# Fitting a nanobody to the helices and strand of UPF0291 protein BN818_00916

A surface that mixes oily side chains, charged groups and exposed backbone asks several things of a binder at once: it must cover the nonpolar parts while replacing the hydrogen bonds that polar groups would make with water. The UPF0291 protein BN818_00916, from Bacillota, poses this problem to a nanobody. All structures and outcomes here are computed predictions, with no binding measurements behind them.

Target sequence: MEKEKINRINELAKKKKSQGLTEAEQAEQNRLRQEYISEFKASLTGQLDNMVIEKPDGTKINVKNLKKKNN

Starting nanobody: QVQLQESGGGLVAAGGSLRLSCAASGNISSIGNMGWYRQAPGKERELVASISIGGTKLYADSVKGRFTISRDNAKNTVYLAMASLKPEDTAVYYCAAAYKVAFDEDLPVFPKAHYWGQGTQVTVSS

A model of the two together, with the target as the first chain:
């Protein structure tokens, strides 16, 4: 993902915390975040189904589930 | 404007242990997720482990249970503790870092590394 799109994700996150987002801005944020996750998954040649994210509190998230239906 | 310096590689017998370190310098405030990749001769570079600023971790299935990634944010250093090493772990290991990205959850994922180290060789003899 290009740096400008990453900067936009971060800008929208900051705006959300200080002012909130419009519906259009929330949809843009969701789309950009999903694009980032999809590019990450595409970078994982053949290993995706077995990868698990482990949080410090012990919570586990399967990487394939990061791209849920978010219509 | 970020430099990554790996250390700790070398030759080790099968079943042995090594600890890799990667120190970041330069514009470190822009760094988000960091991780380790490896590339064996004749193979594609593969993700080994990654870690977020908050300490959330991701491991490749081939190293889970044997390798531990950790991060010292005060020193801007990421570590890879490797145990129960096997000959198939033989590779050049690369430190990688990505620009910060804001998610609602602290995810140790990045589609493309924006900074790379020069690599450190790990050789595991049978």
């Amino acid at each position: 993902m290009e740096k400008e799109k990453i900067n936009r994700i971060n800008e929208l996150a900051k705006k959300k915390k200080s002012q909130g987002l419009t519906e259009a801005e929330q949809a843009e944020q969701n789309r950009l975040r999903q694009e980032y996750i999809s590019e990450f998954k595409a970078s994982l040649t053949g290993q995706l189904d077995n990868m698990v994210i482990e949080k410090p509190d012990g919570t586990k998230i399967n990487v394939k589930n990061l791209k849920k239906k978010n219509n | 404007q970020v430099q990554l310096q790996e250390s700790g590689g070398g030759l080790v017998a099968a079943g042995g242990s090594l600890r890799l370190s990667c120190a970041a310098s330069g514009n470190i405030s822009s760094i988000g997720n960091m991780g380790w990749y490896r590339q064996a001769p004749g193979k594609e570079r593969e993700l080994v482990a990654s870690i977020s600023i908050g300490g959330t971790k991701l491991y490749a299935d081939s190293v889970k249970g044997r390798f531990t990634i950790s991060r010292d944010n005060a020193k801007n250093t990421v570590y890879l503790a490797m145990a129960s090493l096997k000959p198939e772990d033989t590779a050049v290991y690369y430190c990688a870092a990505a620009y910060k990205v804001a998610f609602d959850e602290d995810l140790p994922v990045f589609p493309k590394a924006h900074y790379w180290g020069q690599g450190t060789q790990v050789t595991v003899s049978s």

Numbering is sequential along each chain and follows no antibody scheme. Changes are always in the binder, and each variant is built on, and compared with, the best design so far.

## 1. Glu105Asp/Asp106Tyr

In the binder's CDR3 loop, Glu105 grazes target Lys55, while Asp106 has no lasting partner. The pair of changes is expected to lower affinity, so the starting design stays.

Neither new residue holds a target contact. The shorter acid may reach Lys55 less easily, although removing the charge at 106 could also matter.

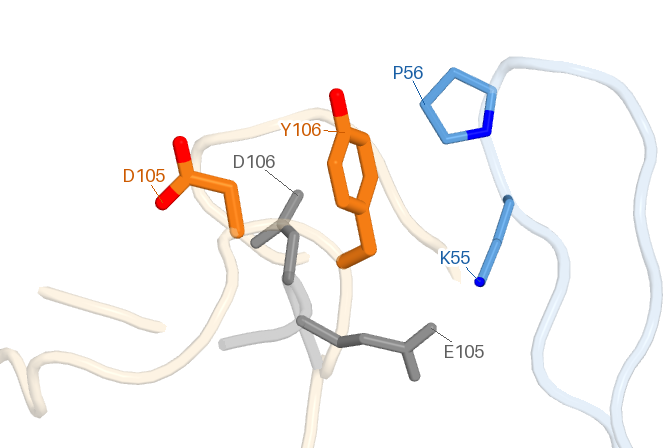
Glu105Asp/Asp106Tyr near target Lys55 and Pro56, with the old binder laid onto the new pose, old side chains in gray, new ones in orange and target residues in blue. Each close-up shows one of several predicted models, with close polar atoms joined by dashes; the text goes by what most predictions agree on, which may be fewer bonds.

## 2. Thr56Met/Leu107Val

Thr56 in CDR2 rests against target Lys55, and Leu107 in CDR3 against target Leu66. With both changes included, the binder is predicted to underperform the starting design, and they are dropped.

Met56 adds target Ile53, but Val107 loses Leu66. Valine is probably too short to preserve that hydrophobic contact.

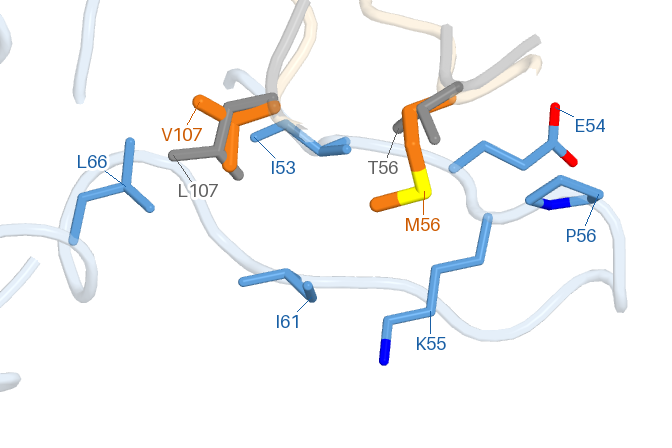
Thr56Met/Leu107Val with target Ile53, Lys55 and Leu66.

## 3. Tyr59Lys/Phe103Leu

Tyr59 in CDR2 brushes the target strand at Met51, Val52 and Glu54. Phe103 in CDR3 lies against the target's helical Arg33, Tyr36 and Ile37. The prediction is that these changes strengthen binding, and both are carried forward.

Lys59 makes a backbone-to-backbone hydrogen bond with Val52, Leu103 retains Arg33 and Tyr36, and binder Leu58 gains target Val63. Closer pairing with the strand may outweigh the lost Ile37 contact, but neither change can be credited alone.

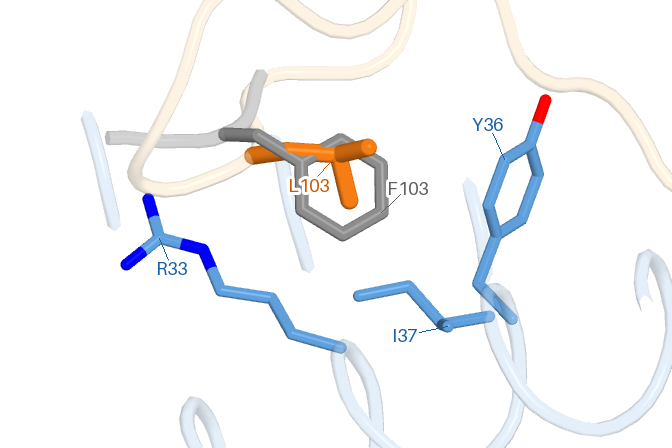
Phe103Leu with target Arg33, Tyr36 and Ile37.

## 4. Leu107Met/Phe110Leu

Leu107 contacts target Leu66, while Phe110, also in CDR3, only skims target Tyr36, Phe40 and Ser43. For this variant, predicted binding deteriorates sharply, and it is set aside.

Met107 keeps Leu66 and Leu110 grazes Phe40. Elsewhere, hydrogen bonds to target Gln47 and Tyr36 disappear, as does the Val63 contact. These scattered losses suggest that the Phe110 ring may support the loop's shape.

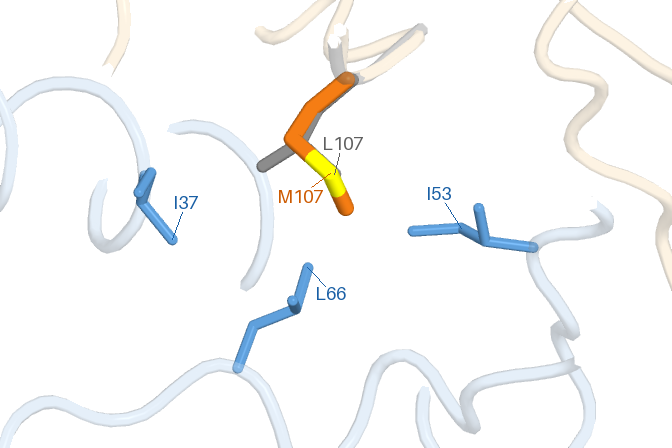
Leu107Met with target Ile37, Ile53 and Leu66.

## 5. Phe110Tyr/Pro111Ile

Next to the lightly engaged Phe110, binder Pro111 sits against target Tyr36, Glu39 and Phe40. In the model, this mutant looks like a large step backward and is not kept.

Tyr110 remains peripheral. Ile111 trades Phe40 for target Met1, and binder Leu47 and Leu58 also lose Phe40. Proline's compact, rigid ring may help seat the binder around that aromatic side chain, though the added hydroxyl at 110 could share the blame.

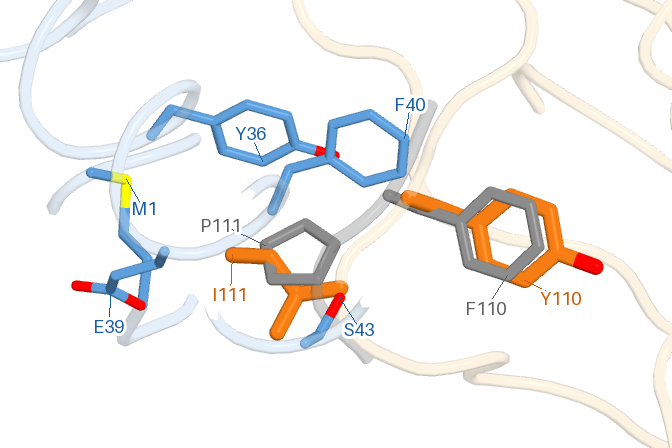
Phe110Tyr/Pro111Ile with target Met1, Tyr36, Glu39 and Phe40.

## 6. Ala102Ser/Glu105Pro

In CDR3, Ala102 touches target Asn10 and hydrogen-bonds through its backbone to Asn10 and Arg33. Glu105 now forms a salt bridge with target Lys55. The computed effect is a steep drop in affinity, so both changes are discarded.

Ser102 adds a hydrogen bond to Asn10 but loses the one to Arg33. Pro105 loses the bridge, and binder Leu107 leaves target Leu66. Proline removes a complementary charge and may also bend the loop unfavorably.

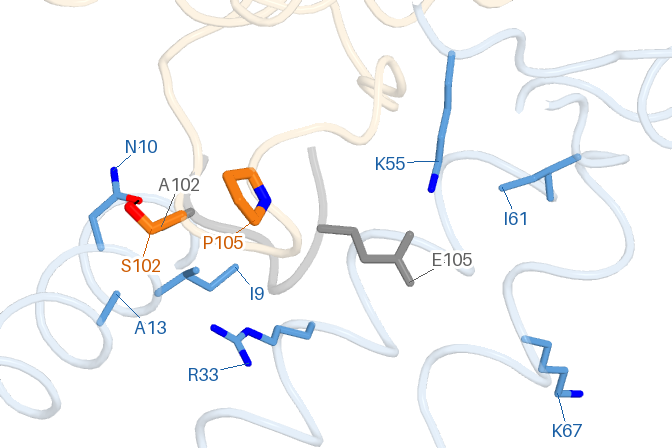
Ala102Ser/Glu105Pro with target Asn10, Arg33 and Lys55.

## 7. Ser52Thr/Lys59Tyr

Binder Ser52 in CDR2 has no stable target contact, whereas Lys59 pairs with the backbone of target Val52. These changes are expected to lower affinity and are not retained.

Thr52 stays unengaged, and Tyr59 loses the hydrogen bond, although binder Leu58 now touches Val52. Looser strand pairing is a plausible cause, but an indirect effect of threonine cannot be excluded.

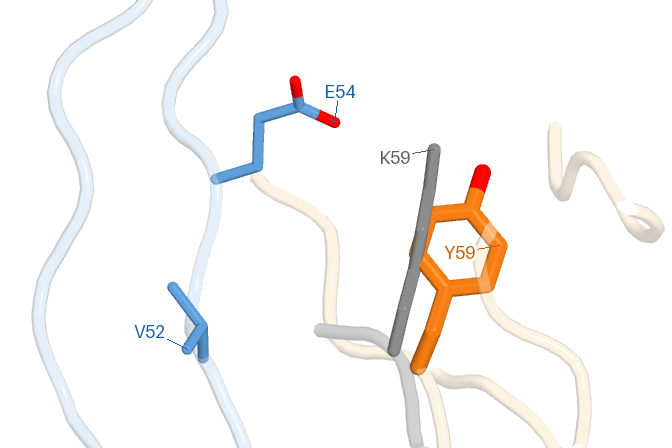
Lys59Tyr with target Val52 and Glu54.

## 8. Gly54Tyr/Val101Thr

Gly54 in CDR2 just reaches target Pro56. Val101 in CDR3 nestles among target Ile6, Ile9 and Tyr36. With this pair included, the binder is predicted to fall far behind the best design so far, which stands.

No reliable binding arrangement emerges, so the new contacts are unknown. Threonine would put a hydroxyl into an oily pocket, and tyrosine might not fit where glycine does.

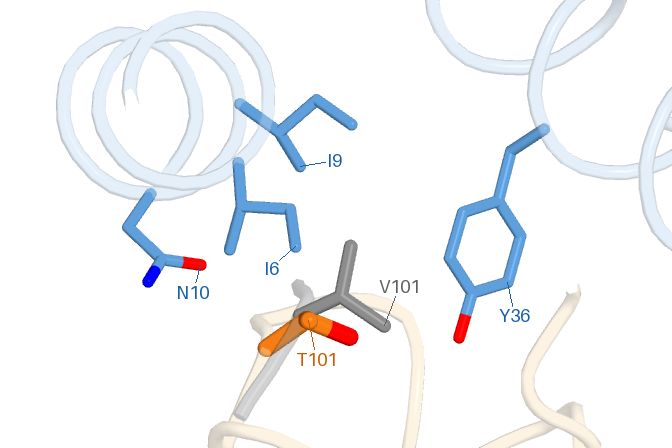
Val101Thr with target Ile6, Ile9 and Tyr36.

## 9. Lys59Leu/Leu103Ile

Lys59 bonds to the backbone of target Val52, and Leu103 leans on target Arg33 and Tyr36. The prediction is that binding weakens greatly, and the variant is dropped.

Leu59 loses the hydrogen bond, and Ile103 keeps only Tyr36. Both the strand and helix contacts seem to suffer, the latter perhaps because isoleucine branches closer to the backbone.

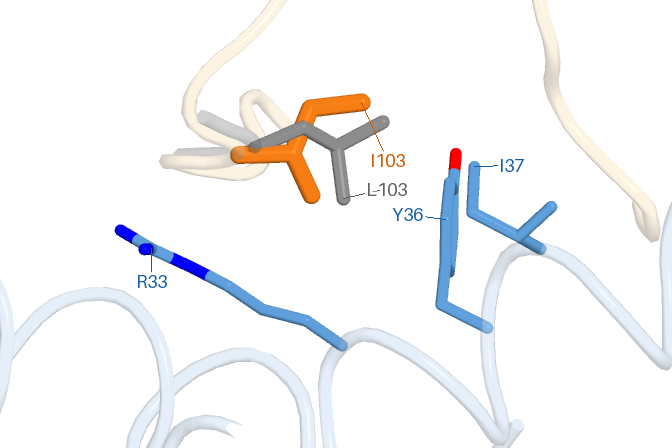
Leu103Ile with target Arg33, Tyr36 and Ile37.

## 10. Asp104Ser/Glu105Val

Of these CDR3 acids, Asp104 lightly touches target Arg33 and Glu105 bridges to target Lys55. For this variant, modelled binding deteriorates, so the acids stay.

Ser104 still grazes Arg33, but Val105 has no lasting partner. Removing negative charge probably suits this lysine- and arginine-rich part of the target poorly.

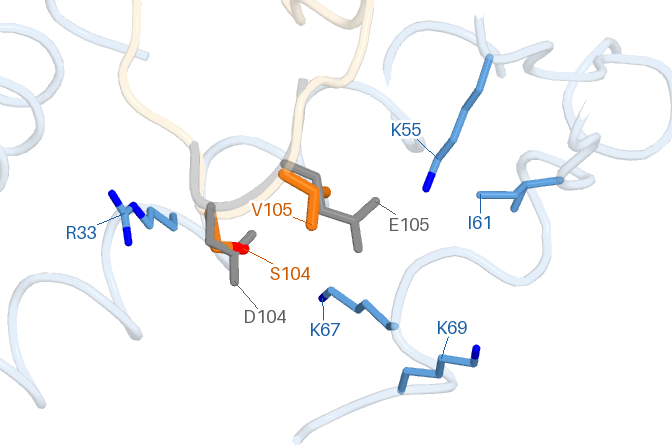
Asp104Ser/Glu105Val with target Arg33, Lys55, Lys67 and Lys69.

## 11. Leu103Gly/Phe110Val

Leu103 covers target Arg33 and Tyr36, while Phe110 skims target Tyr36, Phe40 and Ser43. The mutant looks like a major setback in the prediction and is rejected.

The binder cannot be placed with confidence, so contacts offer no explanation. Glycine removes a hydrophobic side chain and adds flexibility, while valine may support the loop less well than phenylalanine.

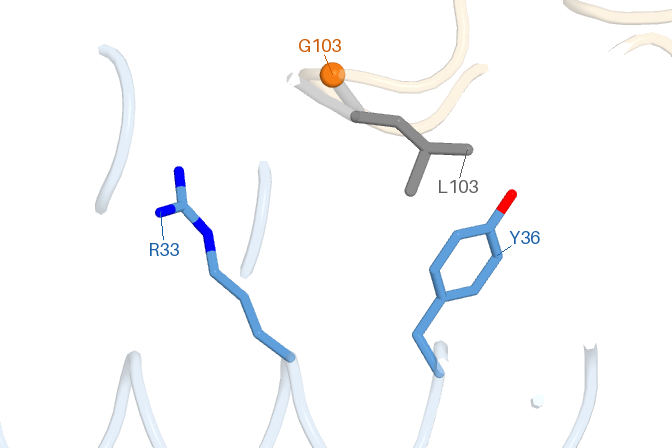
Leu103Gly with target Arg33 and Tyr36.

## 12. Lys59Tyr/Lys100Pro

Both lysines make backbone hydrogen bonds, Lys59 to target Val52 and Lys100, in CDR3, to target Asn10. The computed effect is roughly unchanged affinity, and the best design so far stays as it is.

Tyr59 and Pro100 preserve both bonds, though binder Glu46 loses its bond to target Gln47. Backbone contacts can evidently survive very different side chains, so strand pairing does not strictly require lysine at 59.

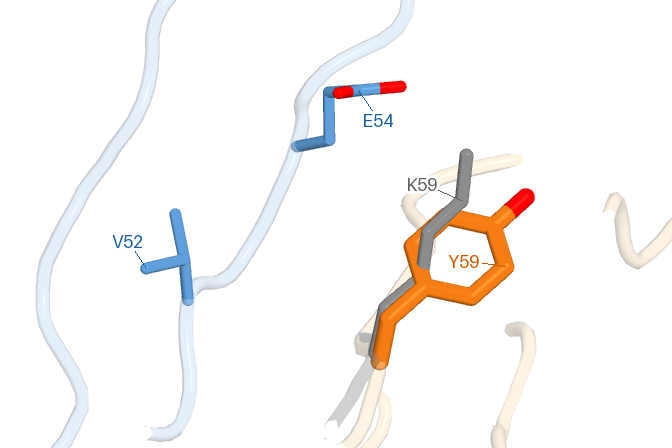
Lys59Tyr beside target Val52 and Glu54.

## 13. Val101Met/Phe110Ile

Val101 sits among target Ile6, Ile9 and Tyr36, and Phe110 lies at the fringe of Tyr36 and Phe40. The changes are expected to lower affinity severely and are not kept.

The predicted placement is too uncertain to interpret. Methionine may be too long for valine's pocket, but the loss of the Phe110 ring could equally be responsible.

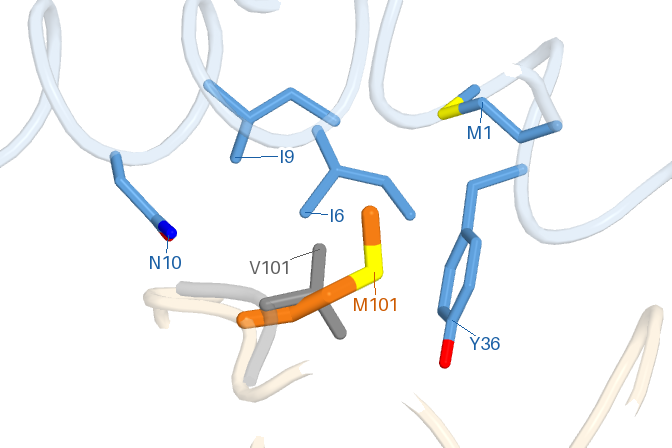
Val101Met with target Ile6, Ile9 and Tyr36.

## 14. Leu103Phe/Pro111Ala

Leu103 contacts target Arg33 and Tyr36, and Pro111 contacts target Tyr36, Glu39 and Phe40. With both changes included, the binder is predicted to underperform the best design so far, which is retained.

Phe103 adds target Ile9, and binder Asp104 gains a salt bridge to target Lys16. However, Ala111 loses Phe40 and binder Val101 loses target Ile6. The gains apparently fail to repay the disturbed hydrophobic fit.

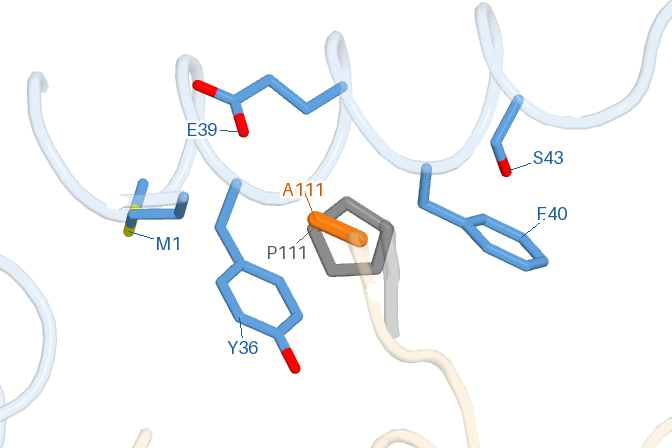
Pro111Ala with target Tyr36, Glu39 and Phe40.

## 15. Gly55Gln/Val109Ile

Gly55 in CDR2 brushes target Glu54 and Pro56. Val109 in CDR3 rests on target Tyr36 and Phe40, with a backbone hydrogen bond to Tyr36. The prediction is that binding strengthens, and both changes are carried forward.

Gln55 remains marginal, while Ile109 keeps both aromatic contacts and adds target Ile37. Its extra carbon plausibly fills a hydrophobic gap, offsetting lost hydrogen bonds to target Tyr36 and Gln47, though Gln55 may contribute too.

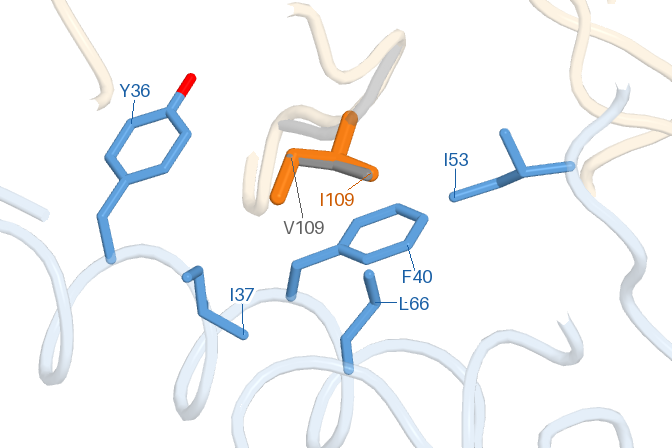
Val109Ile with target Tyr36, Ile37 and Phe40.

## 16. Ile109Ala/Phe110Thr

Ile109 spans target Tyr36, Ile37 and Phe40, and Phe110 lightly touches the same aromatic rings. For this variant, predicted binding deteriorates greatly, and it is discarded.

Ala109 keeps only Phe40, Thr110 grazes target Ser43, and binder Leu47 loses Phe40. Shrinking both side chains probably leaves the helix's nonpolar face poorly covered.

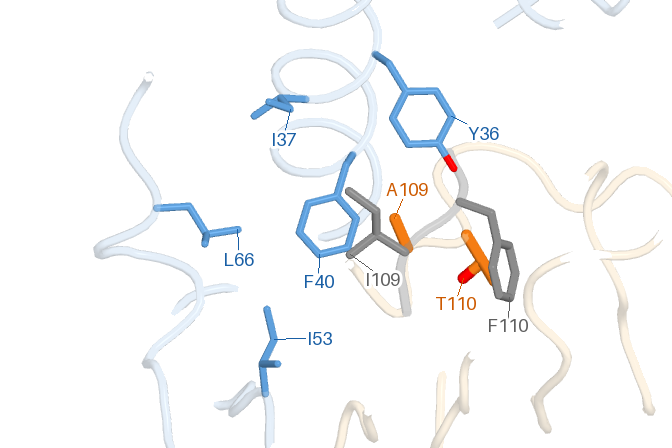
Ile109Ala/Phe110Thr with target Tyr36, Ile37 and Phe40.

## 17. Lys59Tyr/Leu103Phe

Lys59 now has a salt bridge to target Glu54 as well as its backbone bond to Val52. Leu103 still meets target Arg33 and Tyr36. In the model, restoring these starting residues looks like a step backward, and the reversal is not kept.

Tyr59 retains the backbone bond but cannot form the bridge. Phe103 adds target Ile37, while the contact with target Leu66 and a backbone bond to target Asn50 are lost. These losses may outweigh the gains, and the outcome agrees with variant 3.

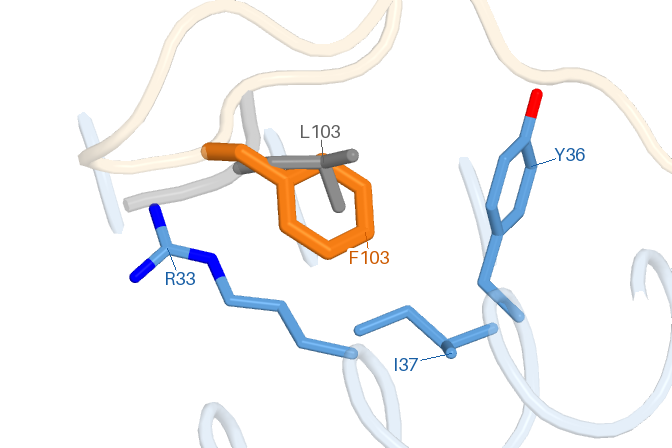
Leu103Phe with target Arg33, Tyr36 and Ile37.

## 18. Leu58Ala/Pro108Ala

Leu58 in CDR2 reaches target Phe40, Met51, Ile53 and Val63, and Pro108 in CDR3 also presses on Ile53. The computed effect is a large loss of affinity, so neither change is kept.

Both alanines merely graze Ile53, and binder Asp61 loses target Asn50. Although binder Ile109 picks up Ile53, the shortened side chains probably leave a cavity where the target's helix and strand meet.

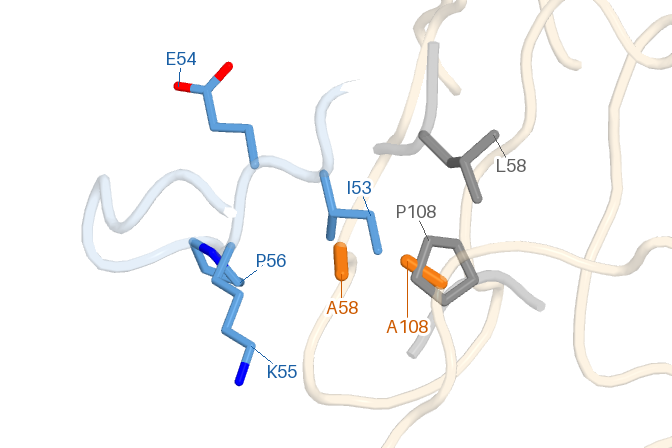
Leu58Ala/Pro108Ala near target Ile53, Glu54 and Lys55, with the old binder laid onto the new pose.

## 19. Glu105Asp/Ile109Leu

Glu105 bridges to target Lys55, and Ile109 lies against target Tyr36, Ile37 and Phe40. The changes are expected to lower affinity sharply and are dropped.

Asp105 keeps the bridge, and Leu109 keeps its partners and adds target Leu66, while binder Leu58 loses target Val63. These contacts do not explain so large a decline.

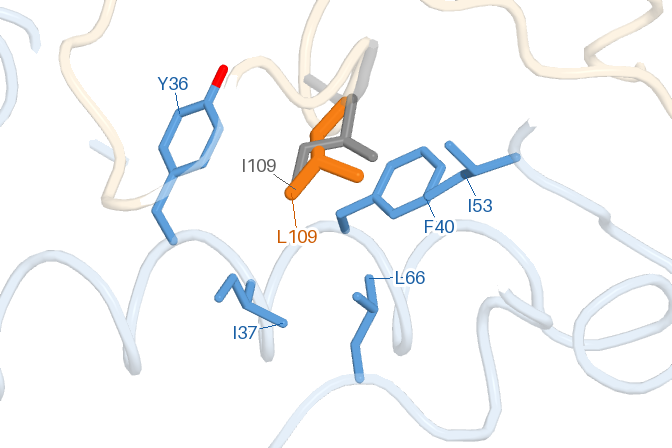
Ile109Leu with target Tyr36, Ile37, Phe40 and Leu66.

## What the target wants from a binder

The best design overall is variant 15, carrying Gly55Gln/Tyr59Lys/Phe103Leu/Val109Ile. It is predicted to bind far better than the start, with moderate confidence in the modelled interface.

Final sequence: QVQLQESGGGLVAAGGSLRLSCAASGNISSIGNMGWYRQAPGKERELVASISIGQTKLKADSVKGRFTISRDNAKNTVYLAMASLKPEDTAVYYCAAAYKVALDEDLPIFPKAHYWGQGTQVTVSS

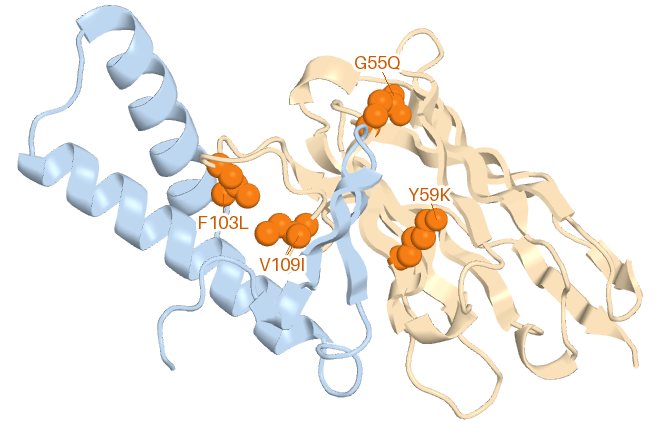
The final complex, with the target in pale blue, the binder in pale orange and side chains that differ from the start as orange spheres.

The predictions favor closely fitted hydrophobic side chains. Binder Val101 sits against target Ile6 and Ile9, while Leu103, Ile109 and Pro111 cover the helix bearing target Tyr36 and Phe40. Binder Leu47, Leu58 and Pro108 extend that cover to target Met51 and Ile53, and Leu107 reaches target Leu66.

Around this core, they favor backbone pairing from binder residues 57, 59 and 61 to target Glu54, Val52 and Asn50. Complementary charges complete the fit, with binder Lys59 facing target Glu54, and binder Asp104 and Glu105 facing target Lys67 and Lys55.

They argue against shrinking the core side chains, removing the CDR3 acids, or treating leucine and isoleucine as interchangeable. Every variant replacing binder Val101 or Phe110 fares far worse, even though Phe110 hardly meets the target. Because all changes come in pairs, each single-position preference remains an inference.